Antibody variants against a bacterial DUF1257 protein

The target is a DUF1257 domain-containing protein from bacteria.

Target sequence: MSHIVRARVAVAYTDLELLKQALSGLGNVYQNEKLYRIGFGLTSERYELVLIDARNTENRLGFNLENGVYNMFVEDYGSSGVWTRDVSGKIADRYLAHHYAKQLKAENYNVSIVSQGDGTLEVIAEEVVW

Starting antibody Fv: VH: QVQLQESGPGLVKPSETLSLTCTVSGFSGTDYDNHWVRQAPGKGLEWLGVIDSDGDTTYNTPFTSRLTISVDTSKNQFSLKLSSVTAADTAVYYCARADGRLIEHWGQGTLVTVSS VL: EIVLTQSPDFQSVTPKEKVTITCRASQSVGENLHWYQQKPDQSPKLLIKHASELLSGIPSRFSGSGSGTDFTLTINSLEAEDAATYYCQQDFNTTVTFGQGTKLEIK

Predicted starting complex, target first:
Amino acid sequence: MSHIVRARVAVAYTDLELLKQALSGLGNVYQNEKLYRIGFGLTSERYELVLIDARNTENRLGFNLENGVYNMFVEDYGSSGVWTRDVSGKIADRYLAHHYAKQLKAENYNVSIVSQGDGTLEVIAEEVVW
Amino acid sequence: QVQLQESGPGLVKPSETLSLTCTVSGFSGTDYDNHWVRQAPGKGLEWLGVIDSDGDTTYNTPFTSRLTISVDTSKNQFSLKLSSVTAADTAVYYCARADGRLIEHWGQGTLVTVSS
Amino acid sequence: EIVLTQSPDFQSVTPKEKVTITCRASQSVGENLHWYQQKPDQSPKLLIKHASELLSGIPSRFSGSGSGTDFTLTINSLEAEDAATYYCQQDFNTTVTFGQGTKLEIK
């Protein structure tokens, strides 16, 4: 039986462009792509947005829009569960970082987002003074 | 080392069906996408469509009514049929294979001329 | 459909000079933008994948940058063998598109 499940997430992913930004740098991002079921191979179903681990193409997670929210779908906890848990946390943090940076830019700050090399981001903001 | 070879007639009459086969050798893996791309003389690359190993297809919009791409995994082959051809379909036809979506392996190309 | 527009269409370049080719996507493709080289009467050859990842065996004078909608291919010191047509290509969705191509010639 398939073990692609809807993941619990701490963040409501409502903005597609912010979600794409959050996924960038964590792997390869595709639209309308299949997931991978451990022991069975690629799914028949396609998901609207999919992140694929650049080091192991069997590690994938997907998103489908439902009632204004991009819900996350993942392989169950088997042999790929470690990657899924690690990346899911990073996606949430990165999404919030980009969201916060967007708000600060709208409030007239000079904003930089700095990659820490481990998939985490730091937001640096300096108020614009005339 | 993956190799692709196009085969089929080099001359097709207007209004008939252009039919090509791509044979893949030196393969690794079972999860791949198979593409057809063409290039009219002196022009750029034009993507025609893709079929995966499960038979799922996506076609470039202008060709949806005329194009059929099929796969025969037991023969390591995939095929192109383009119906109702005109002189505008004269081109070099390439087959290509992607690991995932990344097109990396190309055939040598075969010129197909549409002429009376 | 995601349209890719390259600039310039043609460029005649002196050897050893730096060459810059741009590709603009009509909508964001993230980093799903790839560069191919095609020499006369040859099949396209993949040079750079995912905007900036150089393929094994490709000279280090080639580099790529960009994400989202604006991408650049750079040849840091042009060699005579680099005379070819260069294409950008996106695979962000299942409908693949190519740029119109940029032809480089040697002066």
């Amino acid at each position: 039986m398939s073990h692609i499940v809807r993941a619990r997430v701490a963040v409501a992913y409502t903005d597609l462009e912010l979600l794409k930004q959050a996924l960038s740098g964590l792997g390869n991002v595709y639209q309308n792509e299949k997931l991978y079921r451990i022991g069975f191979g690629l799914t028949s179903e396609r998901y609207e947005l999919v992140l694929i681990d650049a080091r192991n193409t069997e590690n994938r997670l997907g998103f489908n829009l439902e009632n204004g929210v991009y819900n996350m779908f993942v392989e169950d906890y088997g042999s790929s569960g470690v990657w899924t848990r690690d990346v899911s946390g990073k996606i949430a943090d990165r999404y919030l970082a980009h969201h916060y940076a967007k708000q600060l830019k709208a409030e007239n700050y000079n904003v930089s987002i700095v990659s820490q090399g481990d998939g985490t981001l730091e937001v640096i903001a300096e108020e614009v003074v005339w | 080392q993956v190799q692709l070879q196009e085969s089929g007639p080099g001359l097709v009459k207007p209004s008939e069906t252009l039919s090509l086969t791509c044979t893949v050798s030196g393969f690794s893996g079972t999860d791949y996408d198979n593409h057809w791309v063409r290039q009219a003389p002196g022009k750029g690359l034009e993507w025609l469509g893709v079929i995966d190993s499960d038979g799922d297809t996506t076609y470039n919009t202008p060709f949806t009514s005329r194009l059929t791409i099929s796969v025969d995994t037991s023969k390591n082959q995939f095929s192109l049929k383009l119906s109702s051809v005109t002189a505008a379909d004269t081109a070099v036809y390439y087959c290509a294979r992607a690991d995932g979506r990344l097109i990396e392996h190309w055939g040598q190309g075969t010129l197909v001329t549409v002429s009376s | 459909e995601i349209v890719l527009t390259q600039s310039p269409d043609f460029q005649s370049v002196t050897p050893k000079e730096k060459v810059t080719i741009t590709c603009r996507a009509s909508q964001s493709v993230g980093e799903n933008l790839h560069w191919y080289q095609q020499k006369p009467d040859q099949s396209p050859k993949l040079l750079i994948k995912h905007a900036s990842e150089l393929l094994s065996g490709i000279p280090s004078r080639f580099s790529g940058s960009g994400s989202g909608t604006d991408f650049t291919l750079t040849i840091n010191s042009l060699e005579a063998e680099d005379a070819a047509t260069y294409y950008c290509q996106q695979d962000f969705n299942t409908t693949v598109t190519f740029g119109q191509g940029t032809k480089l010639e040697i002066k």

All structures and binding outcomes here are computed predictions, and none has been measured.

1. The first variant carries H:D52E. (H: and L: mark the antibody's heavy and light chains, each numbered sequentially; unprefixed residues are the target's.) H:Asp52, in CDR-H2, forms salt bridges with Lys34 and Arg46. Think of this mutation as an upgrade to predicted binding; the variant becomes the current lead. Glutamate keeps both bridges, so the contacts alone do not explain the gain, though its extra methylene may give a more comfortable reach.

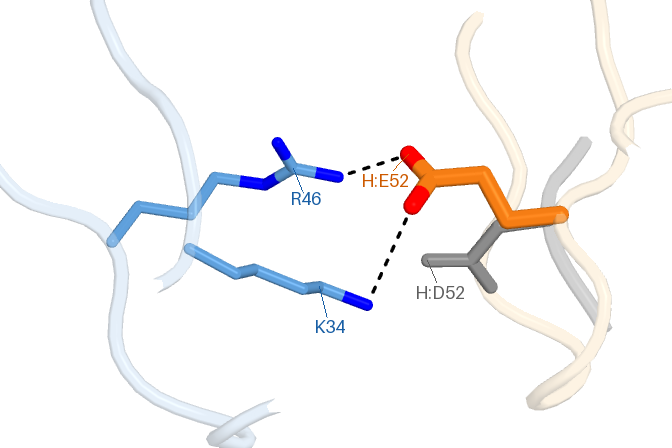
H:D52E beside Lys34 and Arg46, with the old side chain gray, the new one orange and target residues blue. These views use one predicted model apiece and draw its polar contacts as dashes; the text counts only contacts that most of the models share.

2. Next, H:R101L is paired with L:T94Q. H:Arg101, in CDR-H3, rests against Tyr30 and Glu33, hydrogen-bonds to the backbone of Gln31 and Asn32, and forms a salt bridge with Glu33, despite the like charge of nearby Arg46. L:Thr94, in CDR-L3, touches Asn32. Relative to the current lead, predicted binding deteriorates sharply. No reliable bound arrangement emerges. Leucine's inability to make arginine's polar contacts is a plausible cause, but either mutation could contribute.

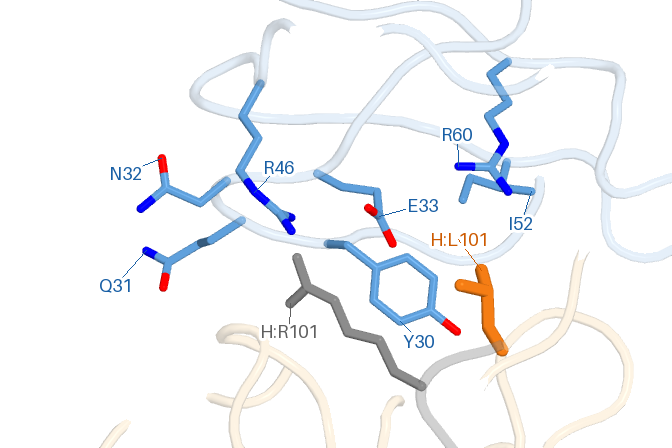
H:R101L with target residues including Tyr30, Glu33 and Arg46.

3. H:R101P replaces the same arginine, this time alongside L:F92Y. L:Phe92, in CDR-L3, nestles among Lys20, Val29, Tyr30, Gln31 and Leu49, and shares a backbone hydrogen bond with Gln31. Following these mutations, the antibody is expected to bind far less tightly. It cannot be placed with confidence. Proline removes the arginine's polar groups and tyrosine adds a hydroxyl to a closely packed site, but their effects cannot be separated here.

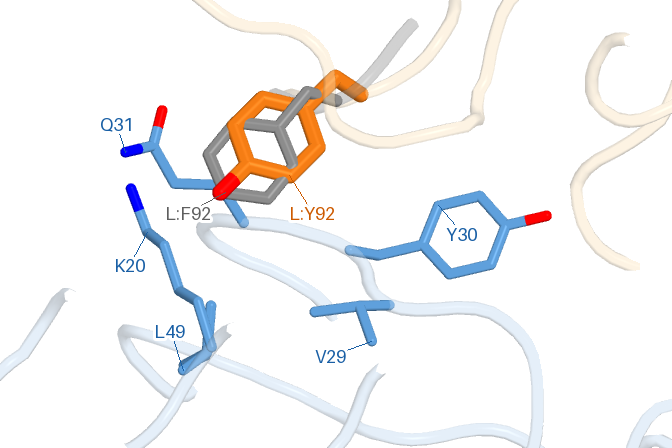
L:F92Y among Lys20, Val29, Tyr30, Gln31 and Leu49.

4. H:R101V changes only the arginine that engages Tyr30 through Glu33. Think of it as a downgrade to modelled binding. Valine still touches Tyr30 but makes neither the salt bridge nor the hydrogen bonds. Elsewhere, L:Asn93 loses its hydrogen bond to Gln31, while H:Asp31 gains one to Thr57 and a salt bridge with Arg60. These additions apparently fail to repay the losses.

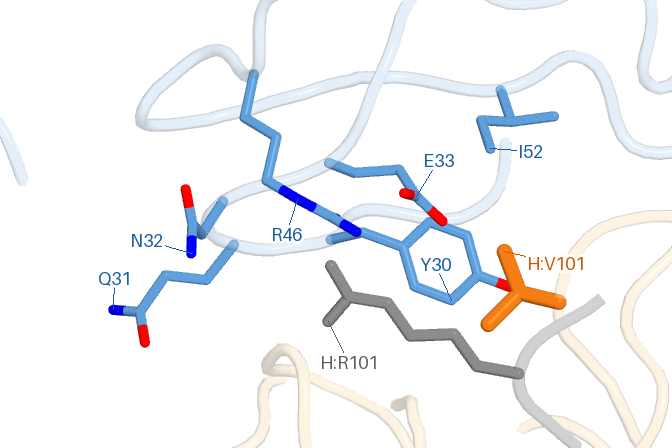
H:R101V with target residues including Tyr30, Gln31, Asn32 and Glu33.

5. This variant combines H:R101L with L:E31H. The arginine bridges to Glu33, whereas L:Glu31, in CDR-L1, only grazes Ser24. Against the current lead, computed binding falls steeply. The complex is too uncertain to assign new contacts. Losing the arginine again offers an explanation, although the histidine may share the blame.

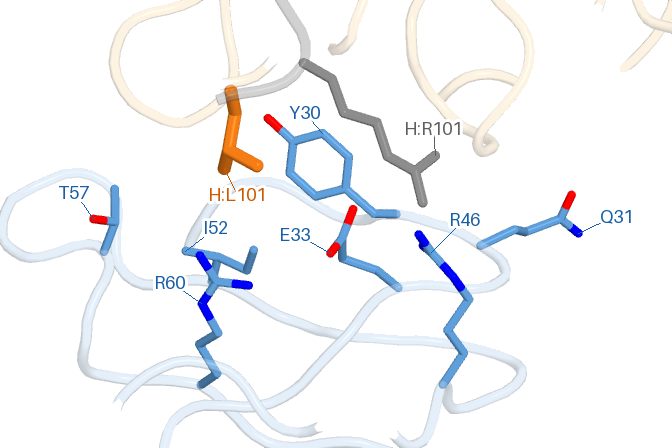
H:R101L with target residues including Tyr30, Gln31 and Glu33.

6. L:D91S alters a CDR-L3 aspartate that has only marginal contact with Tyr30. Following this mutation, the antibody is predicted to bind much less tightly. No dependable complex results, and so faint a contact does not explain why. The aspartate may support the shape of the antibody's own loops.

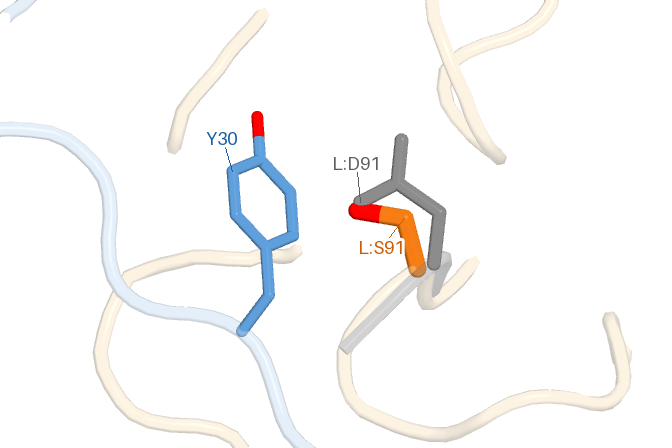
L:D91S near Tyr30, overlaid on the current lead's pose.

7. L:Q27S and L:S28N change neighbors in CDR-L1. L:Gln27 brushes Gln31, and the backbone of L:Ser28 hydrogen-bonds to Lys20. Think of the pair as neutral for predicted binding; the current lead stays. L:Ser27 makes no lasting contact, while L:Asn28 keeps the backbone bond, leans on Lys20 and hydrogen-bonds to Glu17. The new bond may merely replace one with water, or the two mutations may offset each other.

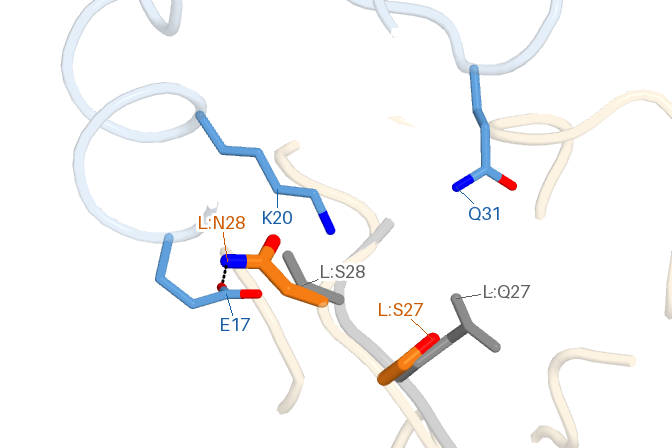
L:Q27S and L:S28N with Glu17, Lys20 and Gln31.

8. L:N32D comes with L:T94D. L:Asn32, in CDR-L1, hydrogen-bonds to the backbone of Val29 and lies against Tyr30, while L:Thr94 touches the target's Asn32. Relative to the current lead, modelled binding deteriorates greatly. The antibody's placement becomes uncertain. Aspartate lacks asparagine's donor group, and two new charges may be costly to bury, but neither mutation is tested alone.

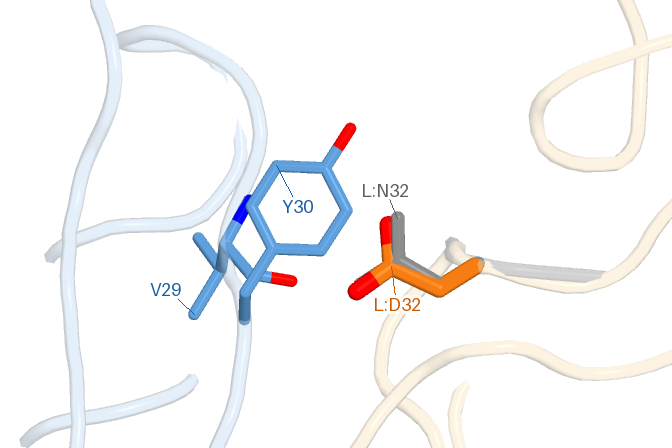
L:N32D near Val29 and Tyr30, overlaid on the current lead's pose.

9. H:R101P now appears alone, replacing the arginine that bonds to Gln31, Asn32 and Glu33. Following this mutation, expected binding is far weaker. No trustworthy bound structure is found, so proline is sufficient for a large loss without L:F92Y. It fares worse than valine, perhaps because it constrains the CDR-H3 backbone as well as removing the polar contacts.

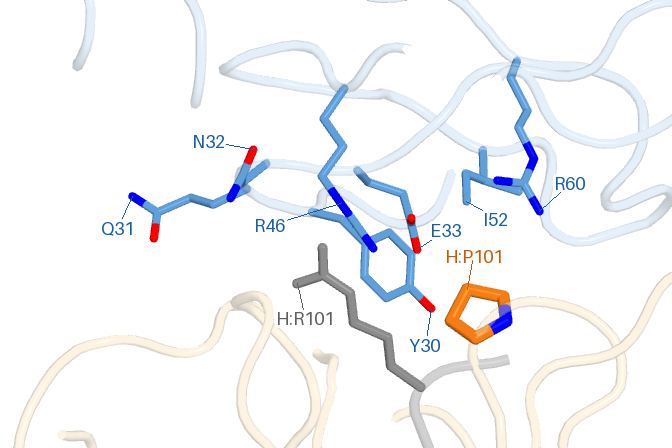
H:R101P with target residues including Tyr30, Asn32 and Glu33.

10. H:D56H replaces a CDR-H2 aspartate that forms salt bridges with Lys34 and Arg46. Think of it as a step down in predicted binding. Histidine makes no consistent contact with the target. Being mostly uncharged, it is probably a poor partner for this basic patch.

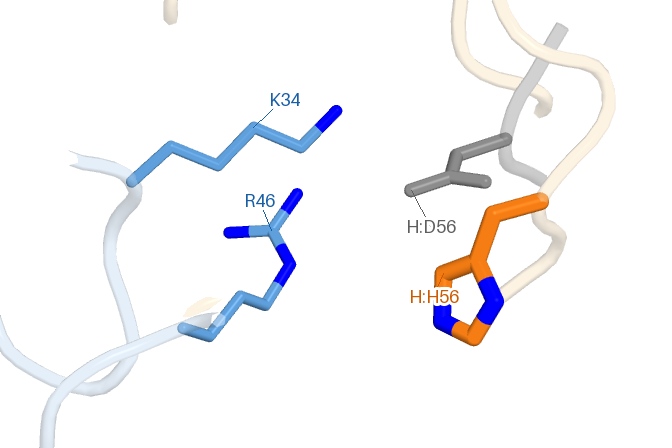
H:D56H beside Lys34 and Arg46.

11. H:R101S is joined by L:N93Q. The arginine spans Tyr30 through Glu33, and L:Asn93, in CDR-L3, both touches and hydrogen-bonds to Gln31. Compared with the current lead, computed binding drops sharply. New contacts cannot be assigned reliably. Serine is probably too short to stand in for arginine, and glutamine may misplace its amide, though their shares are unknown.

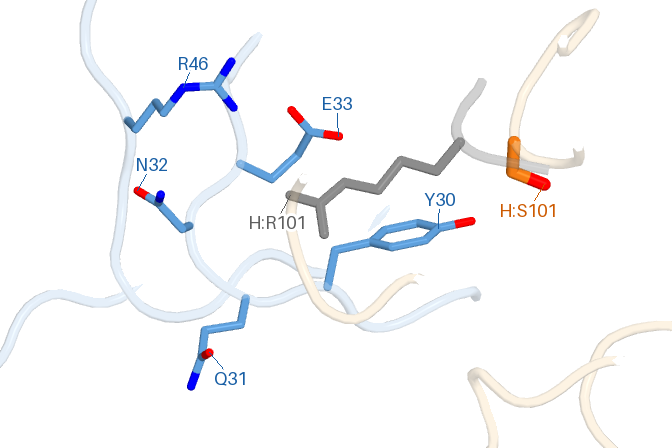
H:R101S near Tyr30, Gln31, Asn32, Glu33 and Arg46, overlaid on the current lead's pose.

12. L:G30V puts a side chain on a CDR-L1 glycine that has no stable contact with the target. Following this mutation, the antibody is predicted to bind far more tightly, and the variant becomes the current lead. L:Val30 fits against Lys20, Ser24 and Val29. It likely fills an empty space, burying nonpolar surface against the target's valine and the hydrocarbon stem of the lysine.

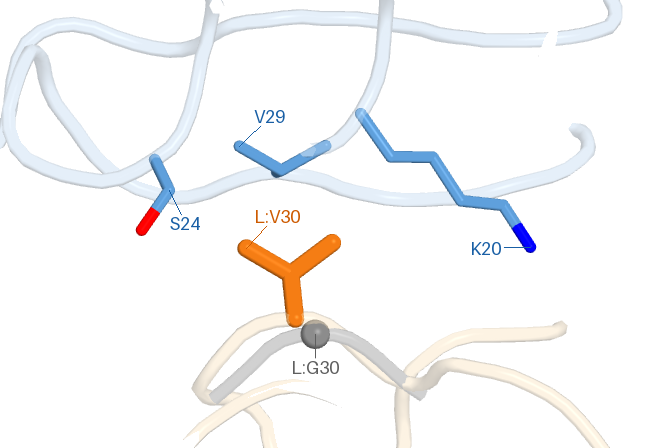
L:G30V with Lys20, Ser24 and Val29.

13. L:V29I enlarges the adjacent CDR-L1 residue, which has no persistent target contact. Think of it as neutral for modelled binding; the current lead is kept. Isoleucine does not engage the target either. A close approach between the like charges of H:Glu52 and Glu33 disappears, without evident benefit.

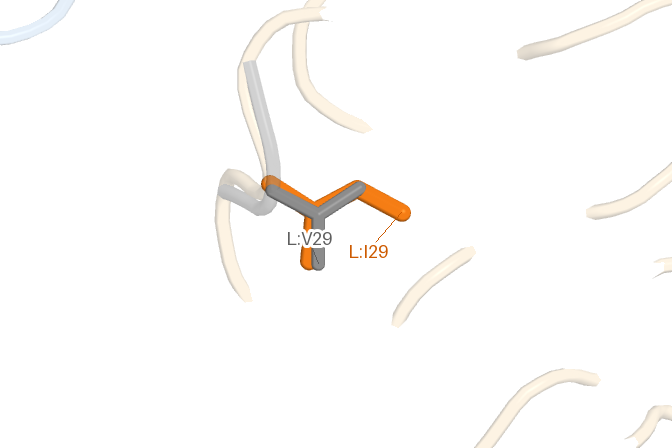
L:V29I, with no target residue close enough to draw.

14. L:V29I returns together with L:T95P in CDR-L3. Neither original residue steadily touches the target. Relative to the current lead, predicted binding improves, and both mutations are carried forward. Neither new residue engages the target, so contacts do not explain the gain. Since L:V29I alone is neutral, the proline is the likely contributor, at least in this pairing, perhaps by steadying the loop that presents L:Phe92 and L:Asn93.

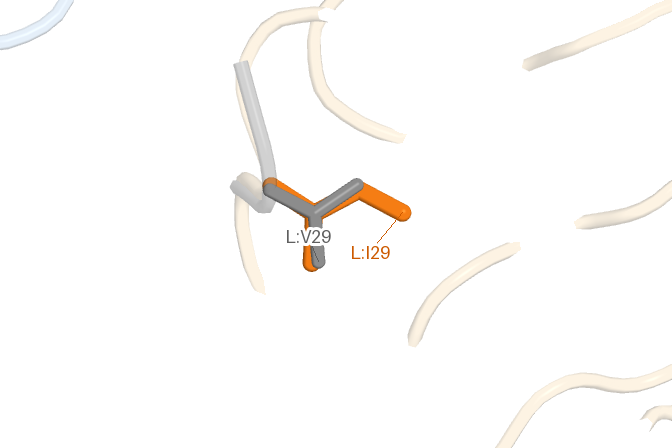
L:V29I, with no target residue within drawing range.

15. L:S28T replaces the CDR-L1 serine whose backbone hydrogen-bonds to Lys20. Following this mutation, the antibody is expected to bind about as tightly as the current lead, which is retained. Threonine keeps that bond, rests against Lys20 and hydrogen-bonds to Glu17, and H:Glu52 is no longer close to Glu33. As with asparagine here, the added contacts seem worth little, possibly because water competes for them.

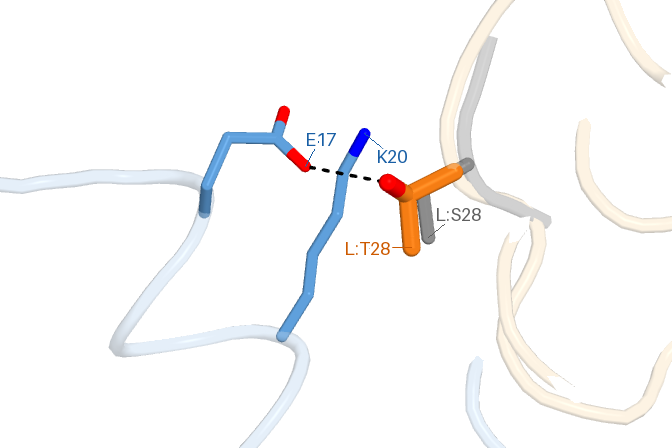
L:S28T beside Glu17 and Lys20.

The best design is variant 14, which carries H:D52E, L:V29I, L:G30V and L:T95P. It is predicted to bind far better than the starting antibody, with a confidently modelled interface.

Final sequence: VH: QVQLQESGPGLVKPSETLSLTCTVSGFSGTDYDNHWVRQAPGKGLEWLGVIESDGDTTYNTPFTSRLTISVDTSKNQFSLKLSSVTAADTAVYYCARADGRLIEHWGQGTLVTVSS VL: EIVLTQSPDFQSVTPKEKVTITCRASQSIVENLHWYQQKPDQSPKLLIKHASELLSGIPSRFSGSGSGTDFTLTINSLEAEDAATYYCQQDFNTPVTFGQGTKLEIK

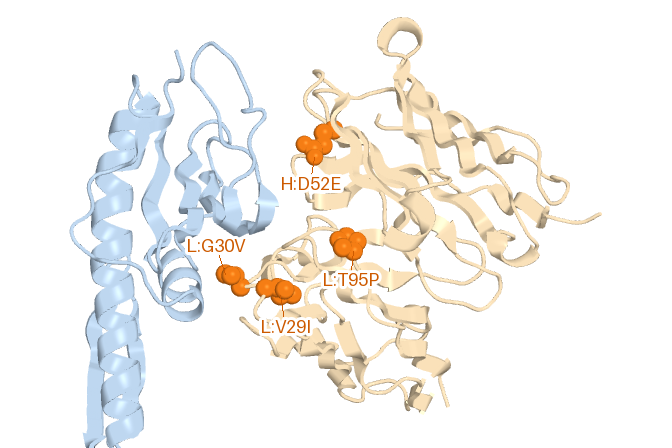
The whole final complex, with the target pale blue, the antibody pale orange and side chains that differ from the start as orange spheres.

On the heavy chain, the predictions favor acidic side chains facing Lys34 and Arg46: glutamate over aspartate at H:52, and aspartate over histidine at H:56. H:Asp54, never varied, also bridges to Lys34. They favor arginine at H:101, where one long side chain reaches Tyr30, Glu33 and the backbone between them. Every variant lacking it fares worse.

On the light chain, they favor a compact hydrophobic valine at L:30 and, alongside L:Ile29, proline at L:95. Aromatic L:Phe92 and the amides of L:Asn32 and L:Asn93 hold the target strand from Val29 to Gln31. These look worth keeping, although each is changed only together with another residue. The predictions argue against replacing H:Arg101, removing the charge at H:56, introducing aspartates at L:32 and L:94 together, or treating L:Asp91 as dispensable because it hardly meets the target. Extra contacts from L:28 bring no clear predicted benefit.